Mutating a nanobody against a PAS fold-4 domain-containing protein

Target, a PAS fold-4 domain-containing protein from Alphaproteobacteria: MRHPKLKALYGLWLRLCAGGSFPALDGMSPADLRPWLDNMAILGLDETGGYVYRYYSPAYASAFGGDLTGCTLARIAADRAAVLAAEYDAVRADRLPVSRVYTAMFDGEQQTWERLVLPFFDLDGEVSKLLVAAYRVDA

Starting nanobody, numbered sequentially along its chain: QVQLQESGGGLVQAGGSLRLSCAASGSISPRAIVGWYRQAPGKQREFVAISHLDESVYAGSVKGRFTISRDNAKNTVYLQMNSLEPEDTAVYYCNVMQGRGNYWGQGTQVTVSA

Every structure here is a model, and every binding outcome is predicted from the modeled interface rather than measured.

1. p.Arg31Tyr + p.Gly99Ser is predicted to impair binding. In CDR1, Tyr31 only grazes target Leu96, where arginine brushed a longer stretch. In CDR3, Ser99 keeps glycine's backbone hydrogen bond to target Arg95 and adds contact with target Asp94, but binder Arg100 stops resting on Arg95. Either mutation could be responsible, and the starting design remains the parent.

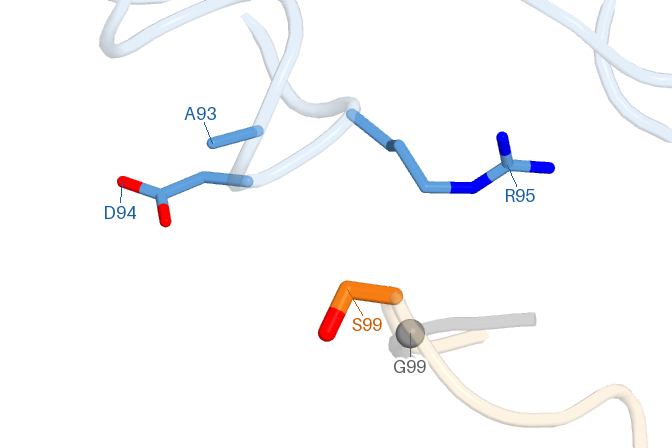
p.Gly99Ser near target Ala93, Asp94 and Arg95, with the old side chain gray, the new one orange and target residues blue. The close-ups each come from a single predicted structure, whose polar contacts are dashed; the text goes by what most predictions agree on, which may be fewer bonds.

2. With p.His52Gln, predicted binding improves over the parent. This CDR2 residue keeps its hydrogen bond to target Tyr10 while giving up contact with target Leu14 and Leu96. Binder Arg31 now lies against Leu96 and hydrogen-bonds to the backbone of target Pro97. The flexible amide may preserve the polar link while letting CDR1 settle closer. This mutant becomes the parent.

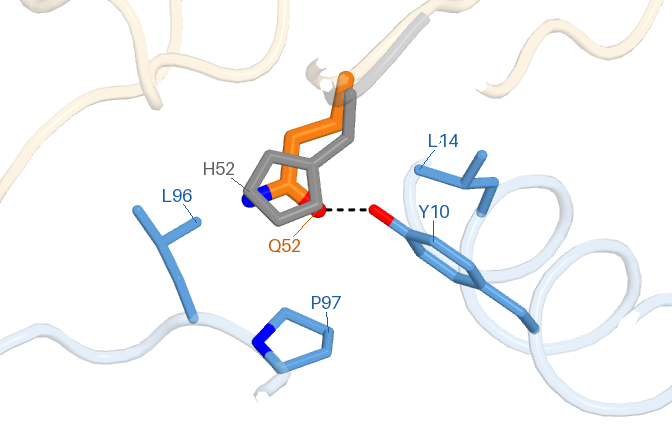
p.His52Gln with target Tyr10, Leu14, Leu96 and Pro97.

3. For p.Gly99Glu, the model gives impaired binding. Glycine's backbone hydrogen bond to target Arg95 disappears, and glutamate only skims that loop. Binder Arg100 loses its salt bridge to target Glu126, as does binder Glu55 to target Lys7. A side chain here may disturb a CDR3 shape that glycine's flexibility allows. Gly99 stays.

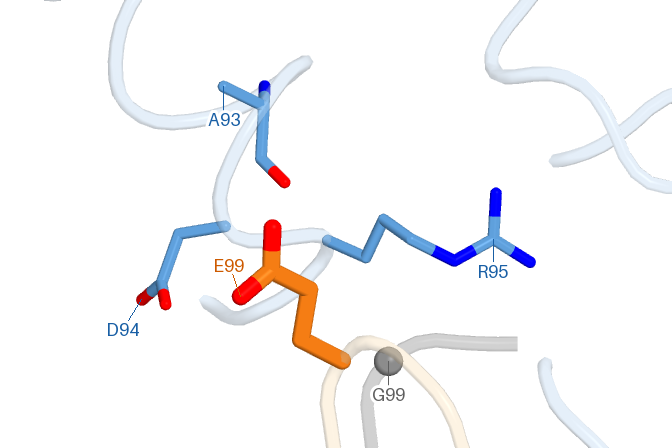
p.Gly99Glu beside target Ala93, Asp94 and Arg95.

4. p.Arg100Asn is expected to weaken binding. Arginine reaches from CDR3 to form a salt bridge with target Glu126, and lies against target Arg95 despite their like charges. Short, neutral asparagine makes no lasting contact, and the bridge from binder Glu55 to target Lys7 also goes. Reach and positive charge appear useful, so Arg100 stays.

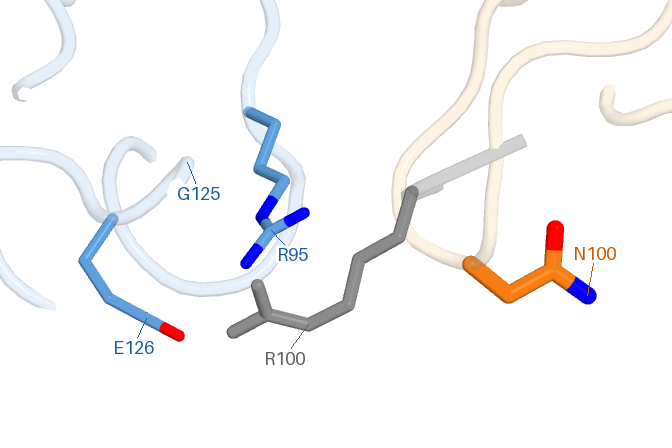
p.Arg100Asn with target Arg95, Gly125 and Glu126.

5. With p.Ile50Pro, predicted binding is about unchanged. In CDR2, proline keeps isoleucine's contact with target Leu14 but not Ala18, and the pose shifts. Framework Tyr37 and Arg45 gain hydrogen bonds to the target backbone, while binder Arg31 loses its hold on target Leu96 and Pro97. Gains and losses seem to cancel, and the parent is kept.

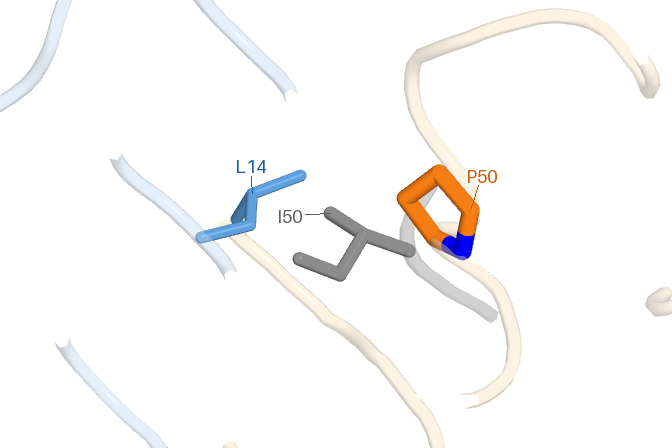
p.Ile50Pro beside target Leu14, with the old binder laid onto the new pose.

6. For p.Gly99Asn + p.Arg100Lys, the model gives weaker binding. Lysine reproduces arginine's contacts, including the salt bridge to target Glu126. Asn99, however, loses the backbone hydrogen bond to target Arg95, and binder Arg31 loses its bond to target Pro97. Suspicion falls on replacing glycine, although the pair does not isolate it. Neither mutation is kept.

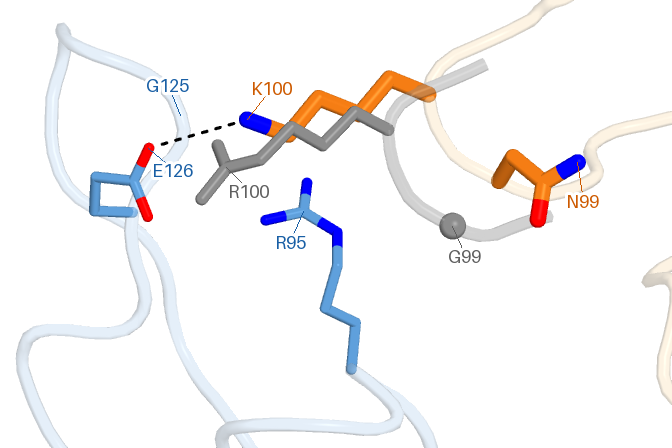
p.Gly99Asn + p.Arg100Lys near target Arg95, Gly125 and Glu126.

7. p.Glu55Ile is predicted to improve binding. In CDR2, glutamate forms a salt bridge with target Lys7 and touches Tyr10. Isoleucine instead nestles against Lys7, Tyr10 and Leu14 of that helix, and binder Ile33 and Gln52 also meet Leu14. Covering this largely nonpolar patch plausibly outweighs a salt bridge that competes with water. This mutant becomes the parent.

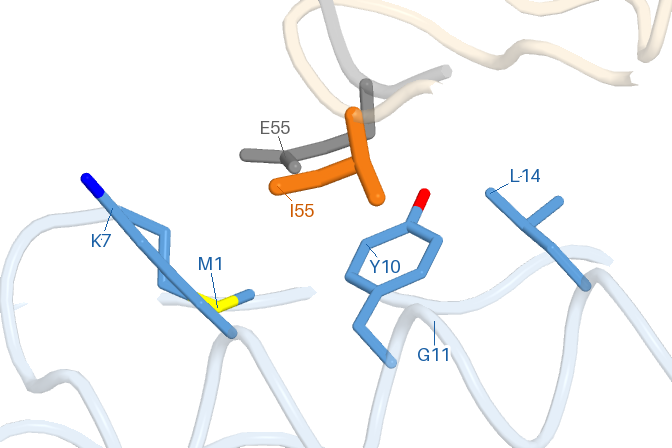
p.Glu55Ile with target Lys7, Tyr10, Gly11 and Leu14.

8. With p.Ile55Gly + p.Met97Tyr, predicted binding deteriorates sharply. Glycine leaves target Lys7, Tyr10 and Leu14 with little cover from position 55. In CDR3, methionine fits against target Cys17, Gly20 and Phe22, whereas the stiffer tyrosine retains only Phe22. Both sites lose packing, so their shares of the damage are unknown. The parent stands.

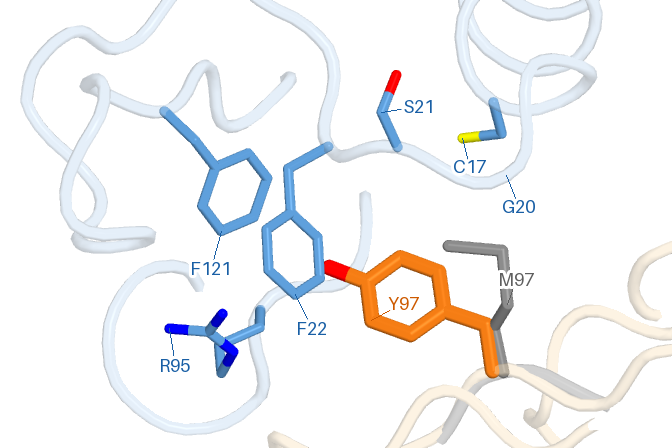
p.Met97Tyr with target Cys17, Gly20, Ser21 and Phe22.

9. For p.Val57Phe, the model gives impaired binding. Valine, in CDR2, sits against Gly11 and Arg15 of the target helix. Phenylalanine keeps only Arg15, with which framework Phe47 loses contact. The ring probably fits poorly in the shallow space over Gly11, and Val57 stays.

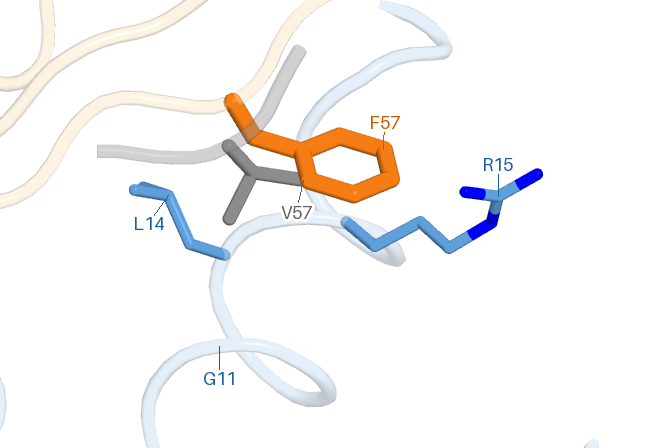
p.Val57Phe with target Gly11, Leu14 and Arg15.

10. p.Asp54Ser + p.Gly99Leu is expected to impair binding. In CDR2, serine gives up aspartate's faint contact with target Met1. Leu99 rests on target Arg95, which glycine only grazes in this parent, but binder Arg100 loses its contact there. Leucine may simply displace its neighbor, though its effect cannot be separated from serine's. Both mutations are dropped.

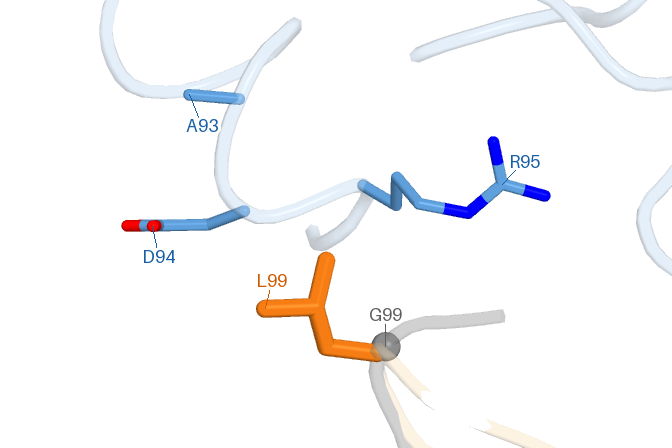
p.Gly99Leu beside target Ala93, Asp94 and Arg95.

11. With p.Leu53Asn, predicted binding improves. Leucine in this CDR2 position hardly reaches target Tyr10, whereas asparagine hydrogen-bonds to it, and no other contacts change. An underused hydrophobic side chain thus gives way to a polar partner for the tyrosine, which likely explains the gain. This mutant becomes the parent.

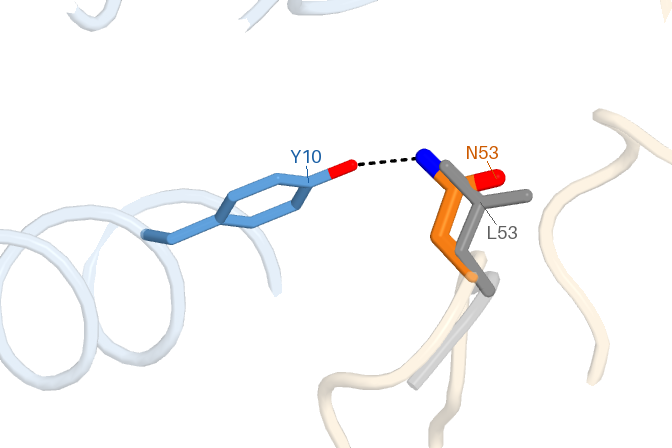
p.Leu53Asn beside target Tyr10.

12. For p.Ile55Ala, the model gives weaker binding. Alanine still touches target Tyr10 but falls short of Lys7 and Leu14. Binder Ile33 and Gln52 also leave Leu14, and Asn53 loses its bond to Tyr10. Although CDR3 gains hydrogen bonds, the result suggests that isoleucine's bulk supports the surrounding contacts. Ile55 stays.

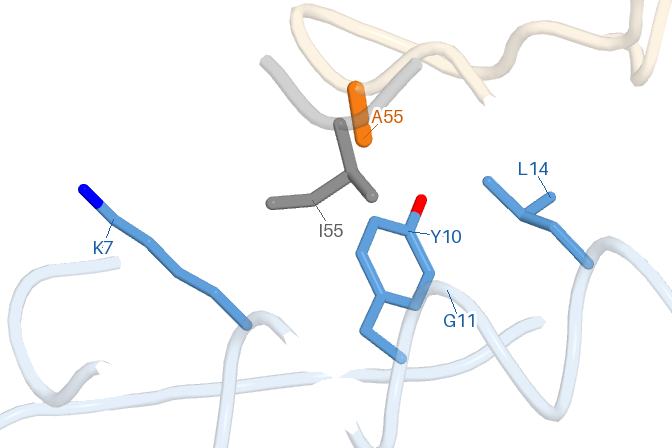
p.Ile55Ala with target Lys7, Tyr10, Gly11 and Leu14.

13. p.Asp54Asn + p.Gly99Glu is predicted to impair binding severely. In this parent, Asp54 hydrogen-bonds to the backbone of target Met1, a link asparagine loses. Glu99 gains contact with target Asp94 and Leu96 and a backbone bond to Arg95, while binder Met97 leaves target Cys17 and framework Trp104 leaves target Gly19. These exchanges do not readily explain so large a drop. The parent is kept.

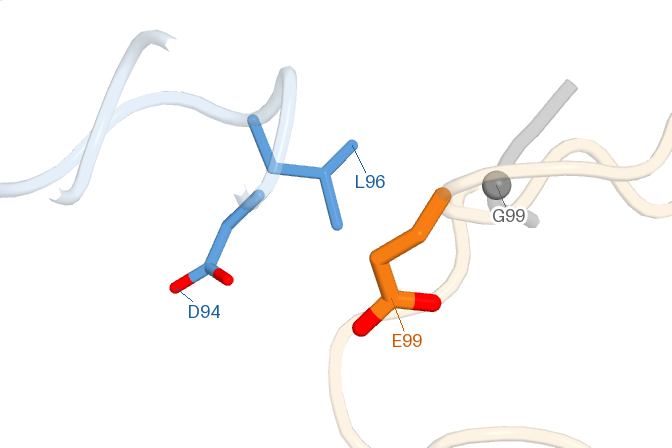
p.Gly99Glu with target Asp94 and Leu96.

14. With p.Val57Ile, predicted binding deteriorates. Isoleucine keeps valine's contact with target Gly11 but loses Arg15, and binder Ile55 parts from target Lys7. New CDR3 hydrogen bonds do not make up the difference. As with phenylalanine, extra bulk seems to spoil the fit against the helix, so Val57 stays.

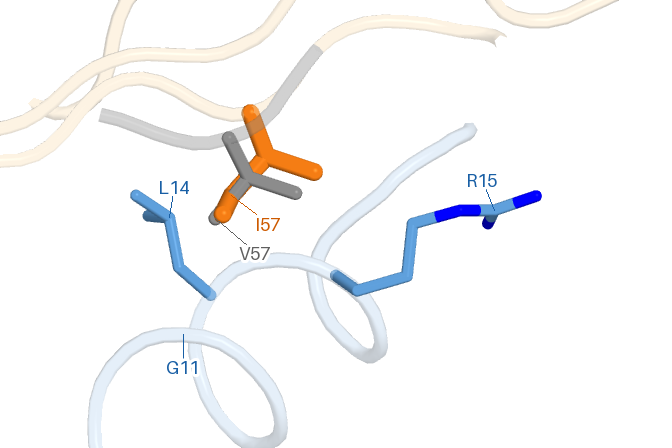
p.Val57Ile with target Gly11, Leu14 and Arg15.

15. For p.Asp54Glu + p.Ile55Val, the model gives impaired binding. Glutamate retains the charge but loses the hydrogen bond to target Met1. Valine keeps target Tyr10 and Leu14 but not Lys7, and binder Gln52 stops leaning on Tyr10. Side-chain length may matter at either position, and neither mutation is kept.

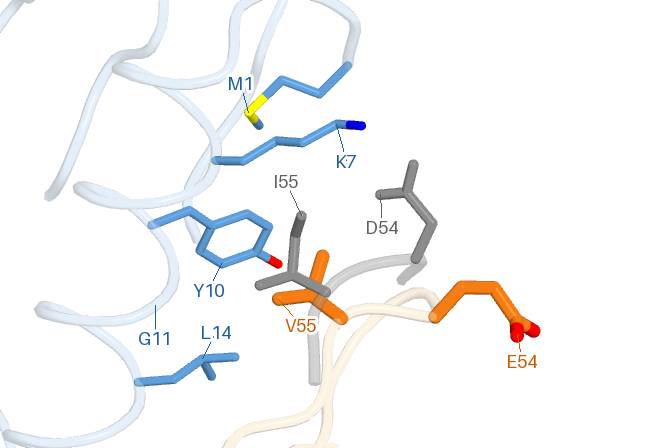
p.Asp54Glu + p.Ile55Val with target Met1, Lys7, Tyr10 and Leu14.

16. p.Asn53Asp + p.Asn102Thr is expected to improve binding. Aspartate preserves the hydrogen bond to target Tyr10. In CDR3, Asn102 only skims target Gly19 and Gly20, whereas threonine sits against Gly20 and hydrogen-bonds to its backbone. Binder Met97 gains target Ser21 and Gly99 regains its bond to target Arg95, although binder Arg31 loses a salt bridge to target Asp94. A better-seated CDR3 is plausible, but neither mutation can be credited alone. Both are kept.

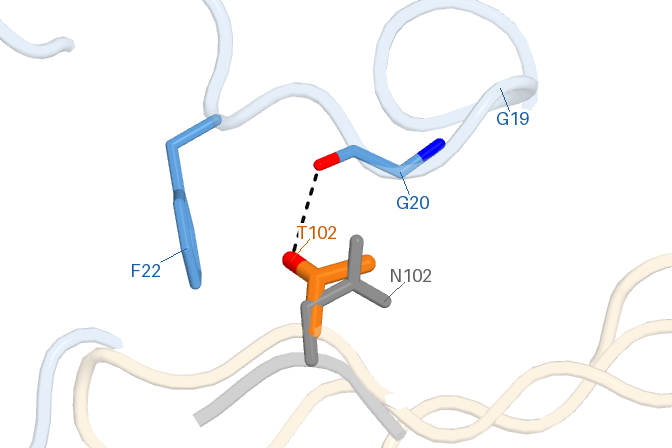
p.Asn102Thr with target Gly19, Gly20 and Phe22.

The best design is this last mutant, which differs from the start by p.His52Gln + p.Leu53Asp + p.Glu55Ile + p.Asn102Thr. Its interface is modeled with confidence, and its predicted binding is far better than the starting design's.

Final sequence: QVQLQESGGGLVQAGGSLRLSCAASGSISPRAIVGWYRQAPGKQREFVAISQDDISVYAGSVKGRFTISRDNAKNTVYLQMNSLEPEDTAVYYCNVMQGRGTYWGQGTQVTVSA

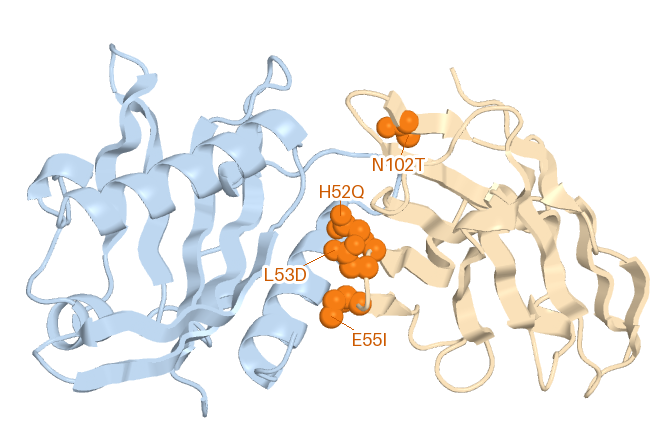
The final complex, with the target pale blue, the binder pale orange and side chains that differ from the start as orange spheres.

On the target helix from Lys7 to Ala18, the predictions favor close nonpolar packing with polar partners for Tyr10. Binder position 55 does best with isoleucine, which spans target Lys7, Tyr10 and Leu14, and position 57 with compact valine. Glutamine at binder position 52 and asparagine or aspartate at 53 supply hydrogen bonds to target Tyr10, while binder Asp54 reaches the target's amino terminus. Binder Ile33, Phe47 and Ile50 complete the nonpolar face.

Along the target loop from Gly19 to Phe22, the favored design uses flexible Met97 and the backbone-binding Tyr37 and Thr102, though none is tested alone. At the target's other loops, the predictions favor keeping Arg31 against Leu96 and Pro97, glycine at binder position 99, and a long, positive side chain at 100 to reach target Glu126.

The changes to avoid, by these predictions, are shrinking Ile55, enlarging Val57 and putting a short, neutral residue at 100. Every mutant that replaces Gly99 or Asp54 also fares worse, although Asp54 is only ever changed alongside another residue.